Stepwise mutation of a minibinder against an LprI-like protein

The surface covered by this binder was a mostly helical face of a lysozyme inhibitor LprI-like N-terminal domain-containing protein. On it, leucine, isoleucine and tyrosine side chains lay among amides and charged groups of both signs.

The target sequence, which may be one domain of the protein: MQKKIYFLLLFISVNSFAGPGISNDEQLQQLEARYNQTKLQMNRIYHRMQRGMPANEFQWFSTVQRKWIDYRNANCRYYGRSATGQIECLENMNVTRIKEMQEILRNYQ

The starting design, a minibinder of 71 residues: MSEEEELLLQFLLIVGGDYVEWDFPNPREAYERLTELYERLKRLSSPRAKEKAKRLERYIRRAKEAIEARE

A model of the two together, with the target as the first chain:
């Protein structure tokens, strides 16, 4: 029974599976590490775009990316009721954006 | 949500590439916000808060330099 289409339903386990003895602080540290990994990935693709795109086109993308970051922050603040919820939102939006940035860069390869 | 959690979220949104590697569009506003966050983190007893406050020192210097370059 393959349930990969419901893999996202395991979000319930992220919050409810803190387990006995795991503090909220430890959960925040784990989520912070996951989020930071996506920031590193996004920064790497951003710099690859800077090297691989014409300067004017990258300048426009940089403006768009700044606006996207502002949107991400506002969106996750709006939906997040907890620190964990906001960090999960930030992580998830970063993962999606990385894929979009990779698609953009492929047009110049 | 606790004050420490709120300050942690503000730190995560600022540090790690979002502002440091990209321009400060309003460097005076950035300096004021970074300094306020720094002072609030320093007042907490948590070692994690103090570590993050120390990391902010670099960003505060960069924001001050950006103010001086533009004003």

All structures and effects described here were computed, and none was measured in an experiment. Each step mutated the working design, meaning the best design up to that point, and was compared with it.

Step 1 made L12F in the binder's first helix. The leucine had rested against target E32, Y35 and I87, with a backbone hydrogen bond to target K39. What the variant did to predicted binding was reduce it. No reliable bound arrangement emerged, perhaps because the rigid ring did not fit where the branched leucine had. The starting design remained the working design.

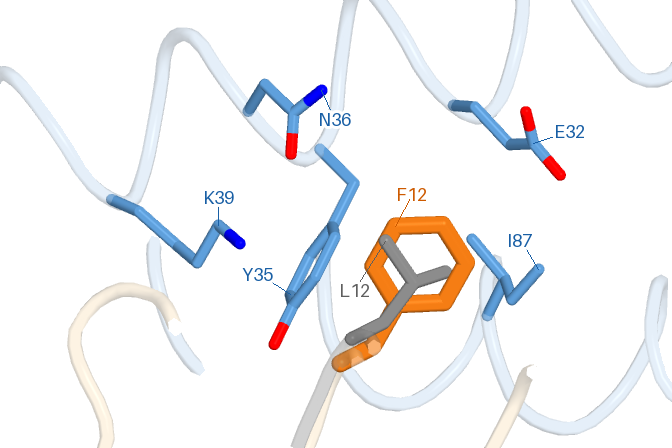
L12F near target E32, Y35, K39 and I87, with the old side chain in gray, the new one in orange and target residues in blue. The close-ups each come from a single predicted structure, whose polar contacts are dashed; the text goes by what most predictions agree on, which may be fewer bonds.

Step 2 made Y19I in the second helix, where the tyrosine had only grazed target R66. The mutation seemed inconsequential for predicted binding and was not kept. Isoleucine found no lasting partner, but there had apparently been little to lose.

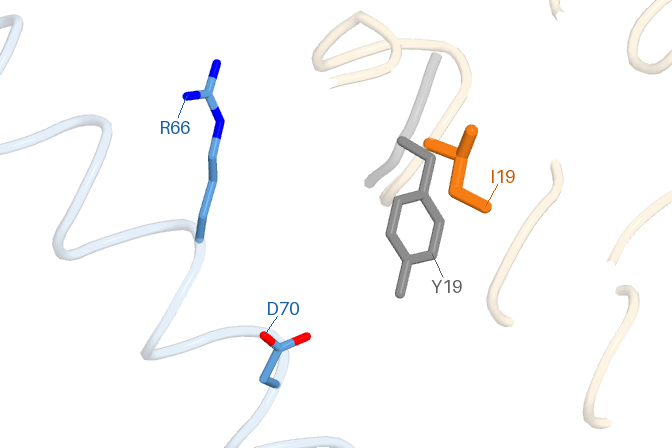
Y19I with target R66 and D70.

Step 3 made V15L in the first helix, at a residue with a backbone hydrogen bond to target K39. Given this mutation, binding was expected to be about the same. Leucine held no steady contact, which suggested that the bond contributed little in this setting. Valine stayed.

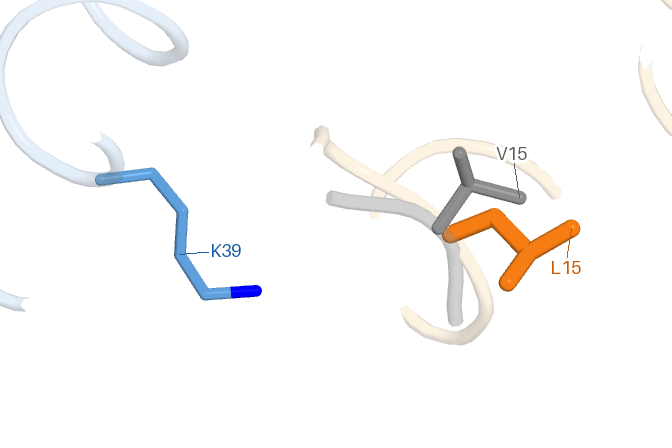
V15L with target K39.

Step 4 made W22Q in the second helix, replacing a tryptophan that lay against target Y46, Q65 and I69. In modelled binding, the variant was essentially unchanged, and it was set aside. Glutamine did not engage the target, so the contacts do not explain the tolerance. A large side chain at an interface can look more important than it is.

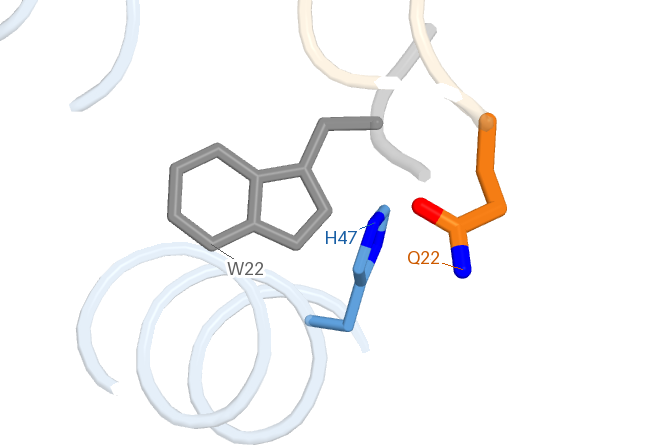
W22Q with target H47, the old binder laid onto the new pose.

Step 5 made V15F, again replacing the valine whose backbone bonded to target K39. No appreciable effect on affinity was expected, and valine was retained. Phenylalanine preserved the bond, as was plausible for an interaction that did not use the side chain.

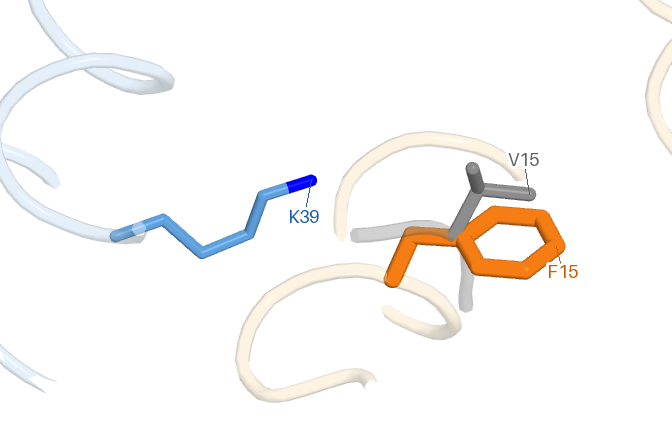
V15F with target K39.

Step 6 made L12F/D18N. Binder L12 had touched target E32, Y35, K39 and I87, while D18, in the binder's second helix, had no regular partner. This variant was predicted to bind far more loosely and was dropped. It could not be placed on the target with confidence. The loss exceeded that of L12F alone, hinting that removing the negative charge added a cost, although D18N was not tested by itself.

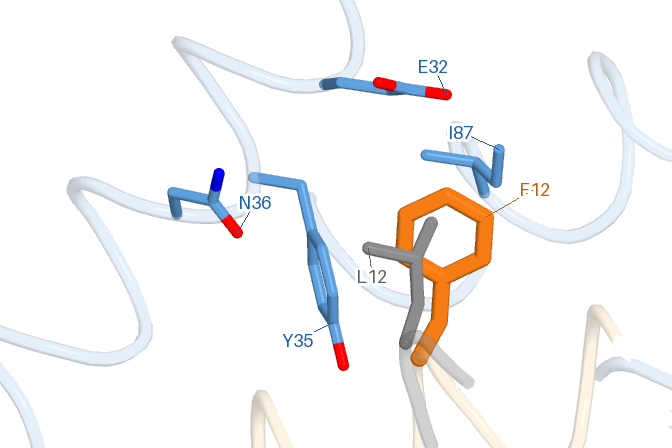
L12F with target E32, Y35, N36 and I87.

Step 7 made G17Q in the loop after the first helix, where glycine had just brushed target N43. Relative to the working design, the mutation improved predicted binding. Glutamine reached target K39 and I69, probably filling space that glycine had left empty. The gain came even though the salt bridge between binder E6 and target R77 was lost. G17Q entered the working design.

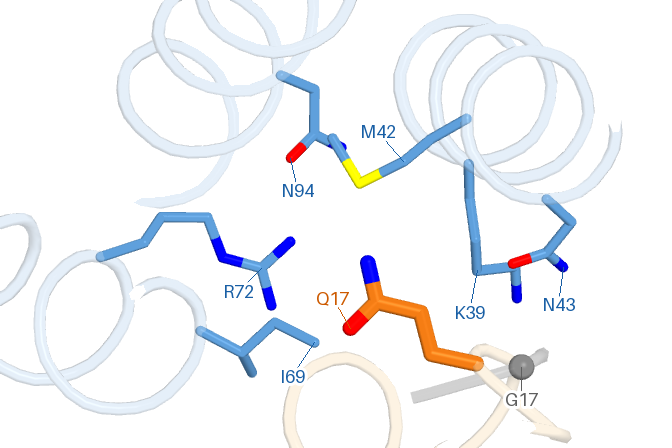
G17Q with target K39, M42, N43, I69 and R72.

Step 8 made L9Q in the first helix, where leucine had leaned on target Q86. Placed in the working design, it appeared strongly unfavorable to computed binding and was discarded. No dependable pose was found. Although the target partner was polar, the leucine may have been covering its carbon atoms and nearby nonpolar surface, a role poorly suited to an amide.

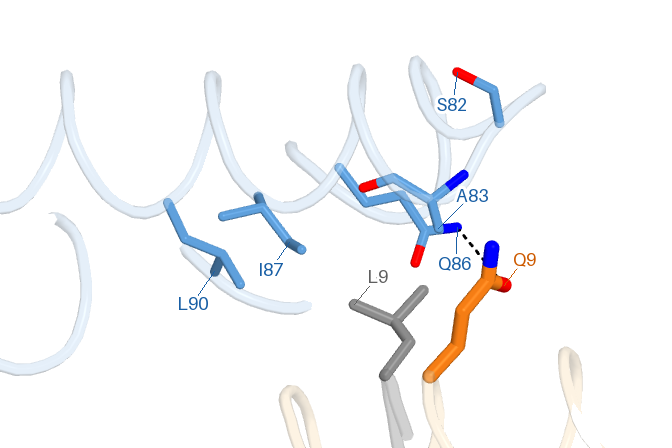
L9Q with target A83, Q86, I87 and L90.

Step 9 made Q17L, replacing the glutamine that lay against target K39 and I69. With leucine there, diminished binding was expected. The new residue had no persistent contact, and additions elsewhere, from binder E5 to target A83 and from binder L9 to target A83 and I87, did not compensate. The site seemed to reward glutamine's reach and polar tip more than bulk alone, and Q17 stayed.

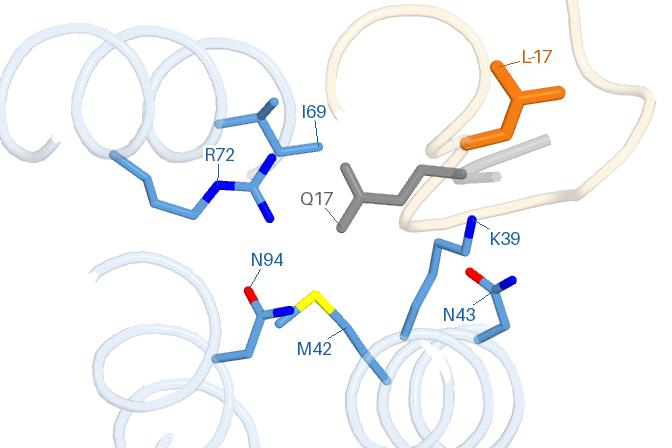
Q17L with target K39, M42, N43, I69 and R72.

Step 10 made L9F/R48K. Binder L9 had contacted target Q86, and R48, in the binder's fourth helix, had formed a salt bridge with target D25. In predicted binding, the variant was impaired. Phenylalanine met target R77 and Q86, lysine found no stable partner, and the binder shifted. Binder E6 regained its bridge to target R77, while binder M1 left target A83. Either the larger ring or the shorter basic side chain could have been responsible, and neither was kept.

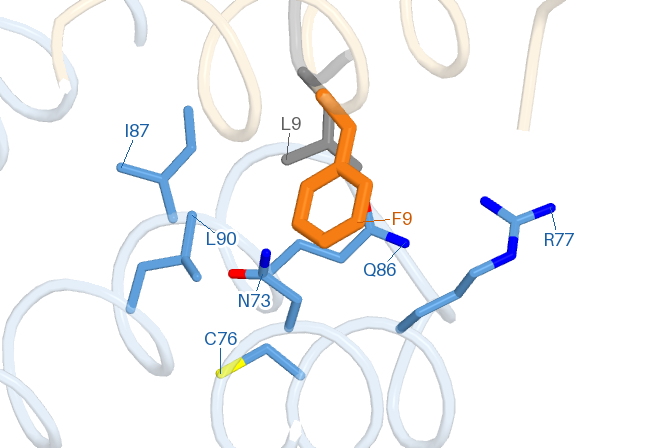
L9F with target N73, R77, Q86, I87 and L90.

Step 11 made L12E. In the working design, this leucine sat against target E32, Y35 and I87, and its backbone hydrogen bond now went to target Y35. The computed effect on affinity was severely detrimental. The complex had no well-defined arrangement, plausibly because a carboxylate is costly to bury against nonpolar groups and would be repelled by target E32. Leucine stayed.

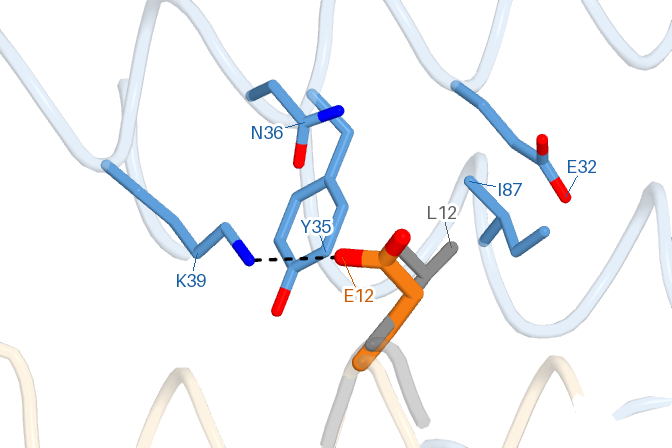
L12E with target E32, Y35, K39 and I87.

Step 12 made L12Y at the same leucine, between target E32, Y35 and I87. This binder was predicted to hold the target much more loosely and was rejected. No convincing pose was obtained. As with phenylalanine, the ring may have been too large, and its hydroxyl would also have needed a partner.

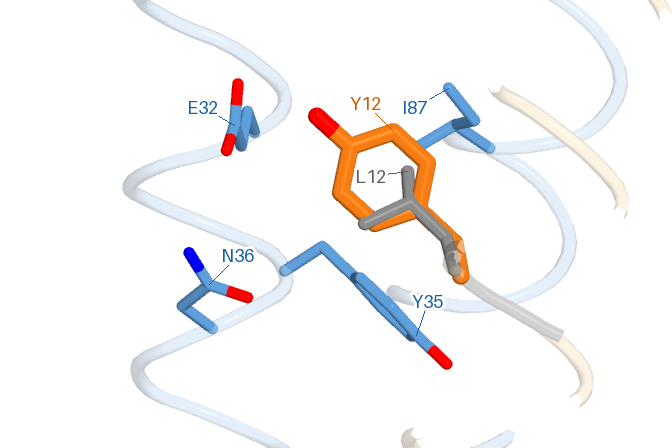
L12Y with target E32, Y35, N36 and I87.

Step 13 made L12H, offering a smaller ring in place of the leucine that met target E32, Y35 and I87. What this did to modelled binding was reduce it sharply, so leucine was kept. The binder's placement was again uncertain. Together, the replacements suggested that the site required both an aliphatic shape and nonpolar character.

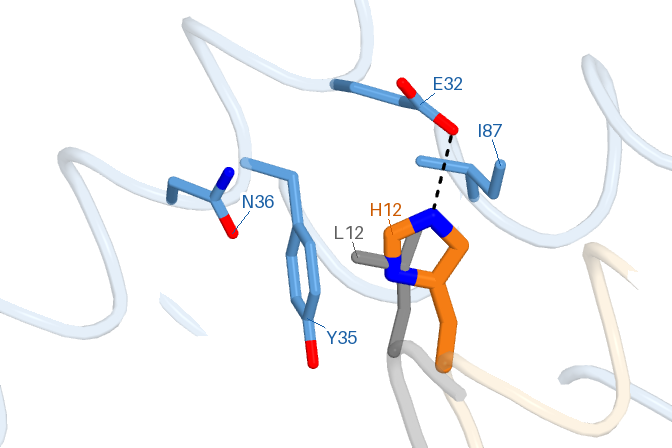
L12H with target E32, Y35, N36 and I87.

Step 14 made L13E in the first helix, where leucine had lain against target N73 and L90. The mutation appeared favorable to predicted binding. Glutamate stayed against target N73 and formed a salt bridge with target R77. Binder E6 also recovered its bridge to that arginine, and binder E5 met target A83. A nearby positive charge probably explained why an acid suited this position when it had not suited the preceding one. L13E joined G17Q in the working design.

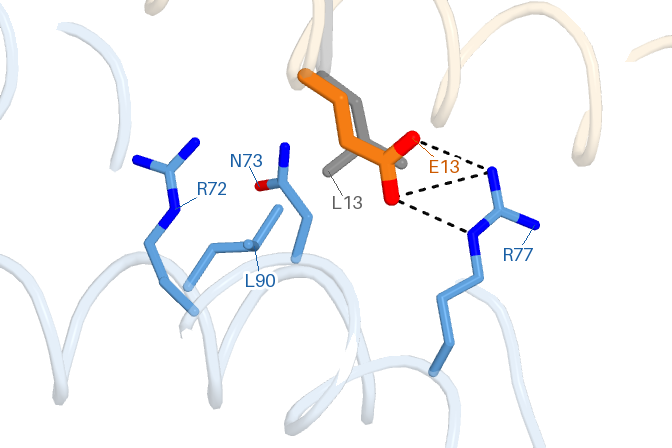
L13E with target R72, N73, R77 and L90.

Step 15 made V15T/E21L. Binder V15 by now only skimmed target K39, and E21, in the binder's second helix, had no consistent contact. Given this pair, improved binding was expected. Threonine made a backbone hydrogen bond to target K39, while leucine remained without a steady partner.

Elsewhere, binder D18 gained a salt bridge to target K39, binder E13 a backbone hydrogen bond to target N73, and binder M1 a contact with target S82, while binder L12 ceased packing against target E32. The benefit may have come from these scattered adjustments, and it could not be assigned to either mutation. Both were carried forward.

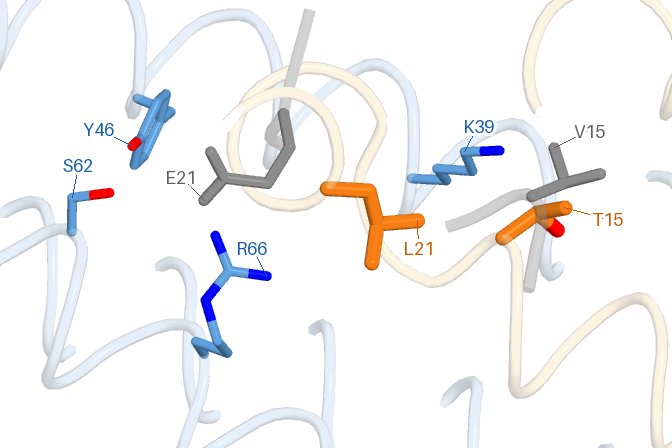
V15T/E21L with target K39, Y46, S62 and R66.

Step 16 made G16A/E51R. The glycine, at the end of the first helix, had lightly touched target Y35, K39, M42, I69 and R72, whereas the glutamate, in the fourth helix, had no lasting contact. In computed binding, the variant was greatly impaired and was not adopted. It yielded no trustworthy pose. Crowding at the glycine site was a possible cause, but this step could not separate the mutations.

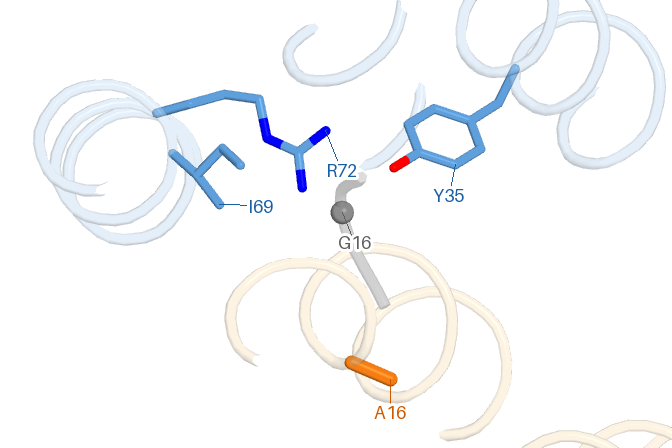
G16A with target Y35, I69 and R72, the variant laid onto the earlier design's pose.

Step 17 made G16A alone, adding a methyl group where glycine approached target Y35, K39, M42, I69 and R72. The predicted effect on affinity was highly detrimental, and glycine stayed. Once more the binder could not be reliably positioned, so alanine was sufficient for a large loss without E51R. Glycine's many faint contacts probably marked a close approach with no room for a side chain.

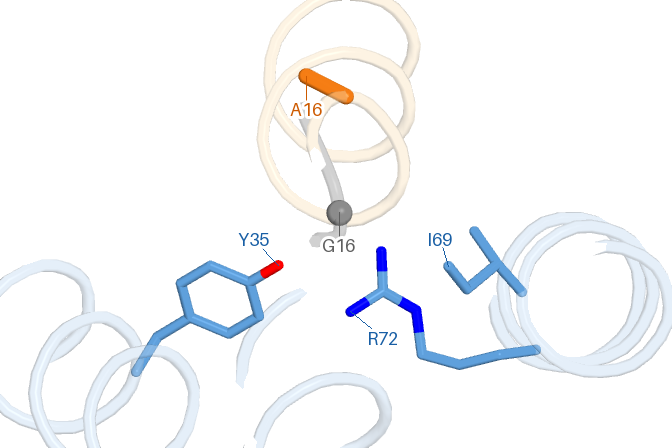
G16A laid onto the earlier design's pose, with target Y35, I69 and R72.

Step 18 made G16A/R48L, changing that same enclosed glycine along with an arginine that held target D25 through a salt bridge and a hydrogen bond to its backbone. The variant was predicted to bind much more weakly and was dropped. Alanine made only glancing contact with target Y35, K39, I69 and R72, as did leucine with target Q29. Hydrogen bonds from binder E13 to target N73 and from binder Y59 to target K39 disappeared. Since G16A alone had been so costly, the share due to R48L was unclear.

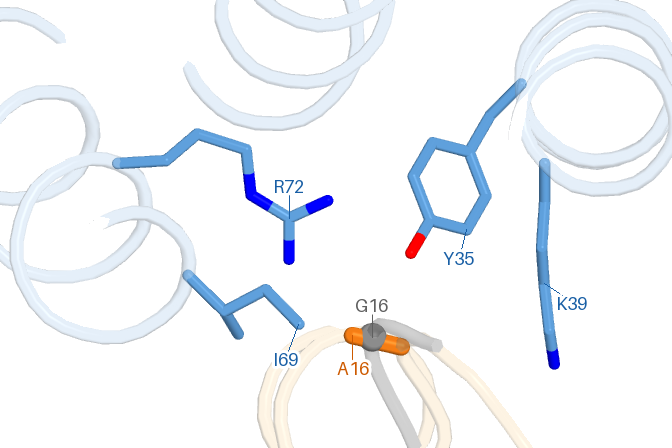
G16A with target Y35, K39, I69 and R72.

Step 19 made E6A/L9Q in the first helix. The glutamate had bridged to target R77, and the leucine had rested on target R77 and Q86. Relative to the working design, the pair greatly reduced predicted binding and was not kept. Alanine had no steady contact, and glutamine merely brushed target R77, G80 and Q86.

The binder also moved. Its M1 left target S82 and A83 and its E5 lost a hydrogen bond to target N24, while its L12 and V20 met target Q86 and K39, respectively. L9Q had been damaging alone in an earlier design and could have accounted for the loss, leaving the cost of E6A unresolved.

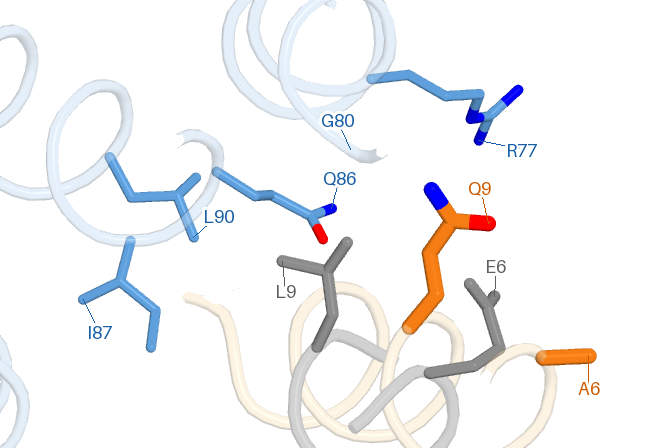
E6A/L9Q with target R77, G80, Q86, I87 and L90.

The best design overall came from step 15 and carried L13E/V15T/G17Q/E21L. It had a confidently modelled interface and was predicted to bind far better than the starting design.

Its sequence: MSEEEELLLQFLEITGQDYVLWDFPNPREAYERLTELYERLKRLSSPRAKEKAKRLERYIRRAKEAIEARE

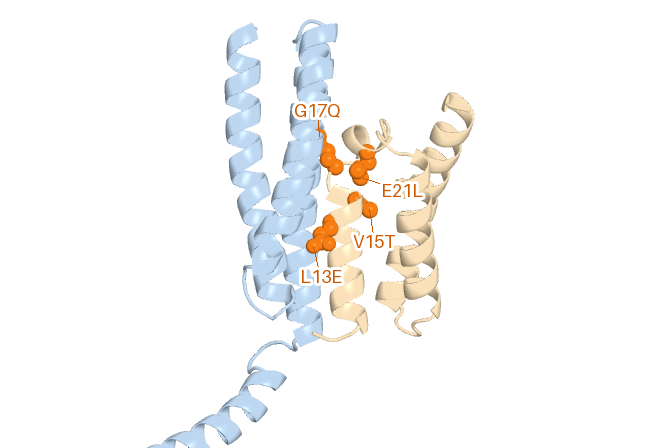
The whole final complex, with the target in pale blue, the binder in pale orange and the side chains that differ from the start as orange spheres.

Against this target, the predictions favored a closely fitted first helix with leucine at binder positions 9 and 12 and glycine at 16. In the final complex, binder L9 lay against target R77 and Q86, and binder L12 against target Y35, I87 and L90.

Around that core, the predictions favored polar side chains with partners in reach. Glutamate at binder position 13 joined binder E6 in pairing with target R77. Glutamine at binder position 17 ended up against target M42, Y46 and Q65, with a hydrogen bond to the last. Binder T15 and L21 were favored as a pair. Salt bridges from binder D18 to target K39, binder R48 to target D25, and binder K52 and R55 to target E32 were also present, though their separate contributions were not established. Binder positions 15, 19 and 22 tolerated the single replacements tried in the starting design.

The predictions argued against rings or an acid at binder position 12, glutamine at 9, leucine at 17, and even a side chain as small as alanine at 16. Added hydrophobic bulk was no general route to better predicted binding, which depended more on preserving the close fit of the first helix and matching the polar groups around it.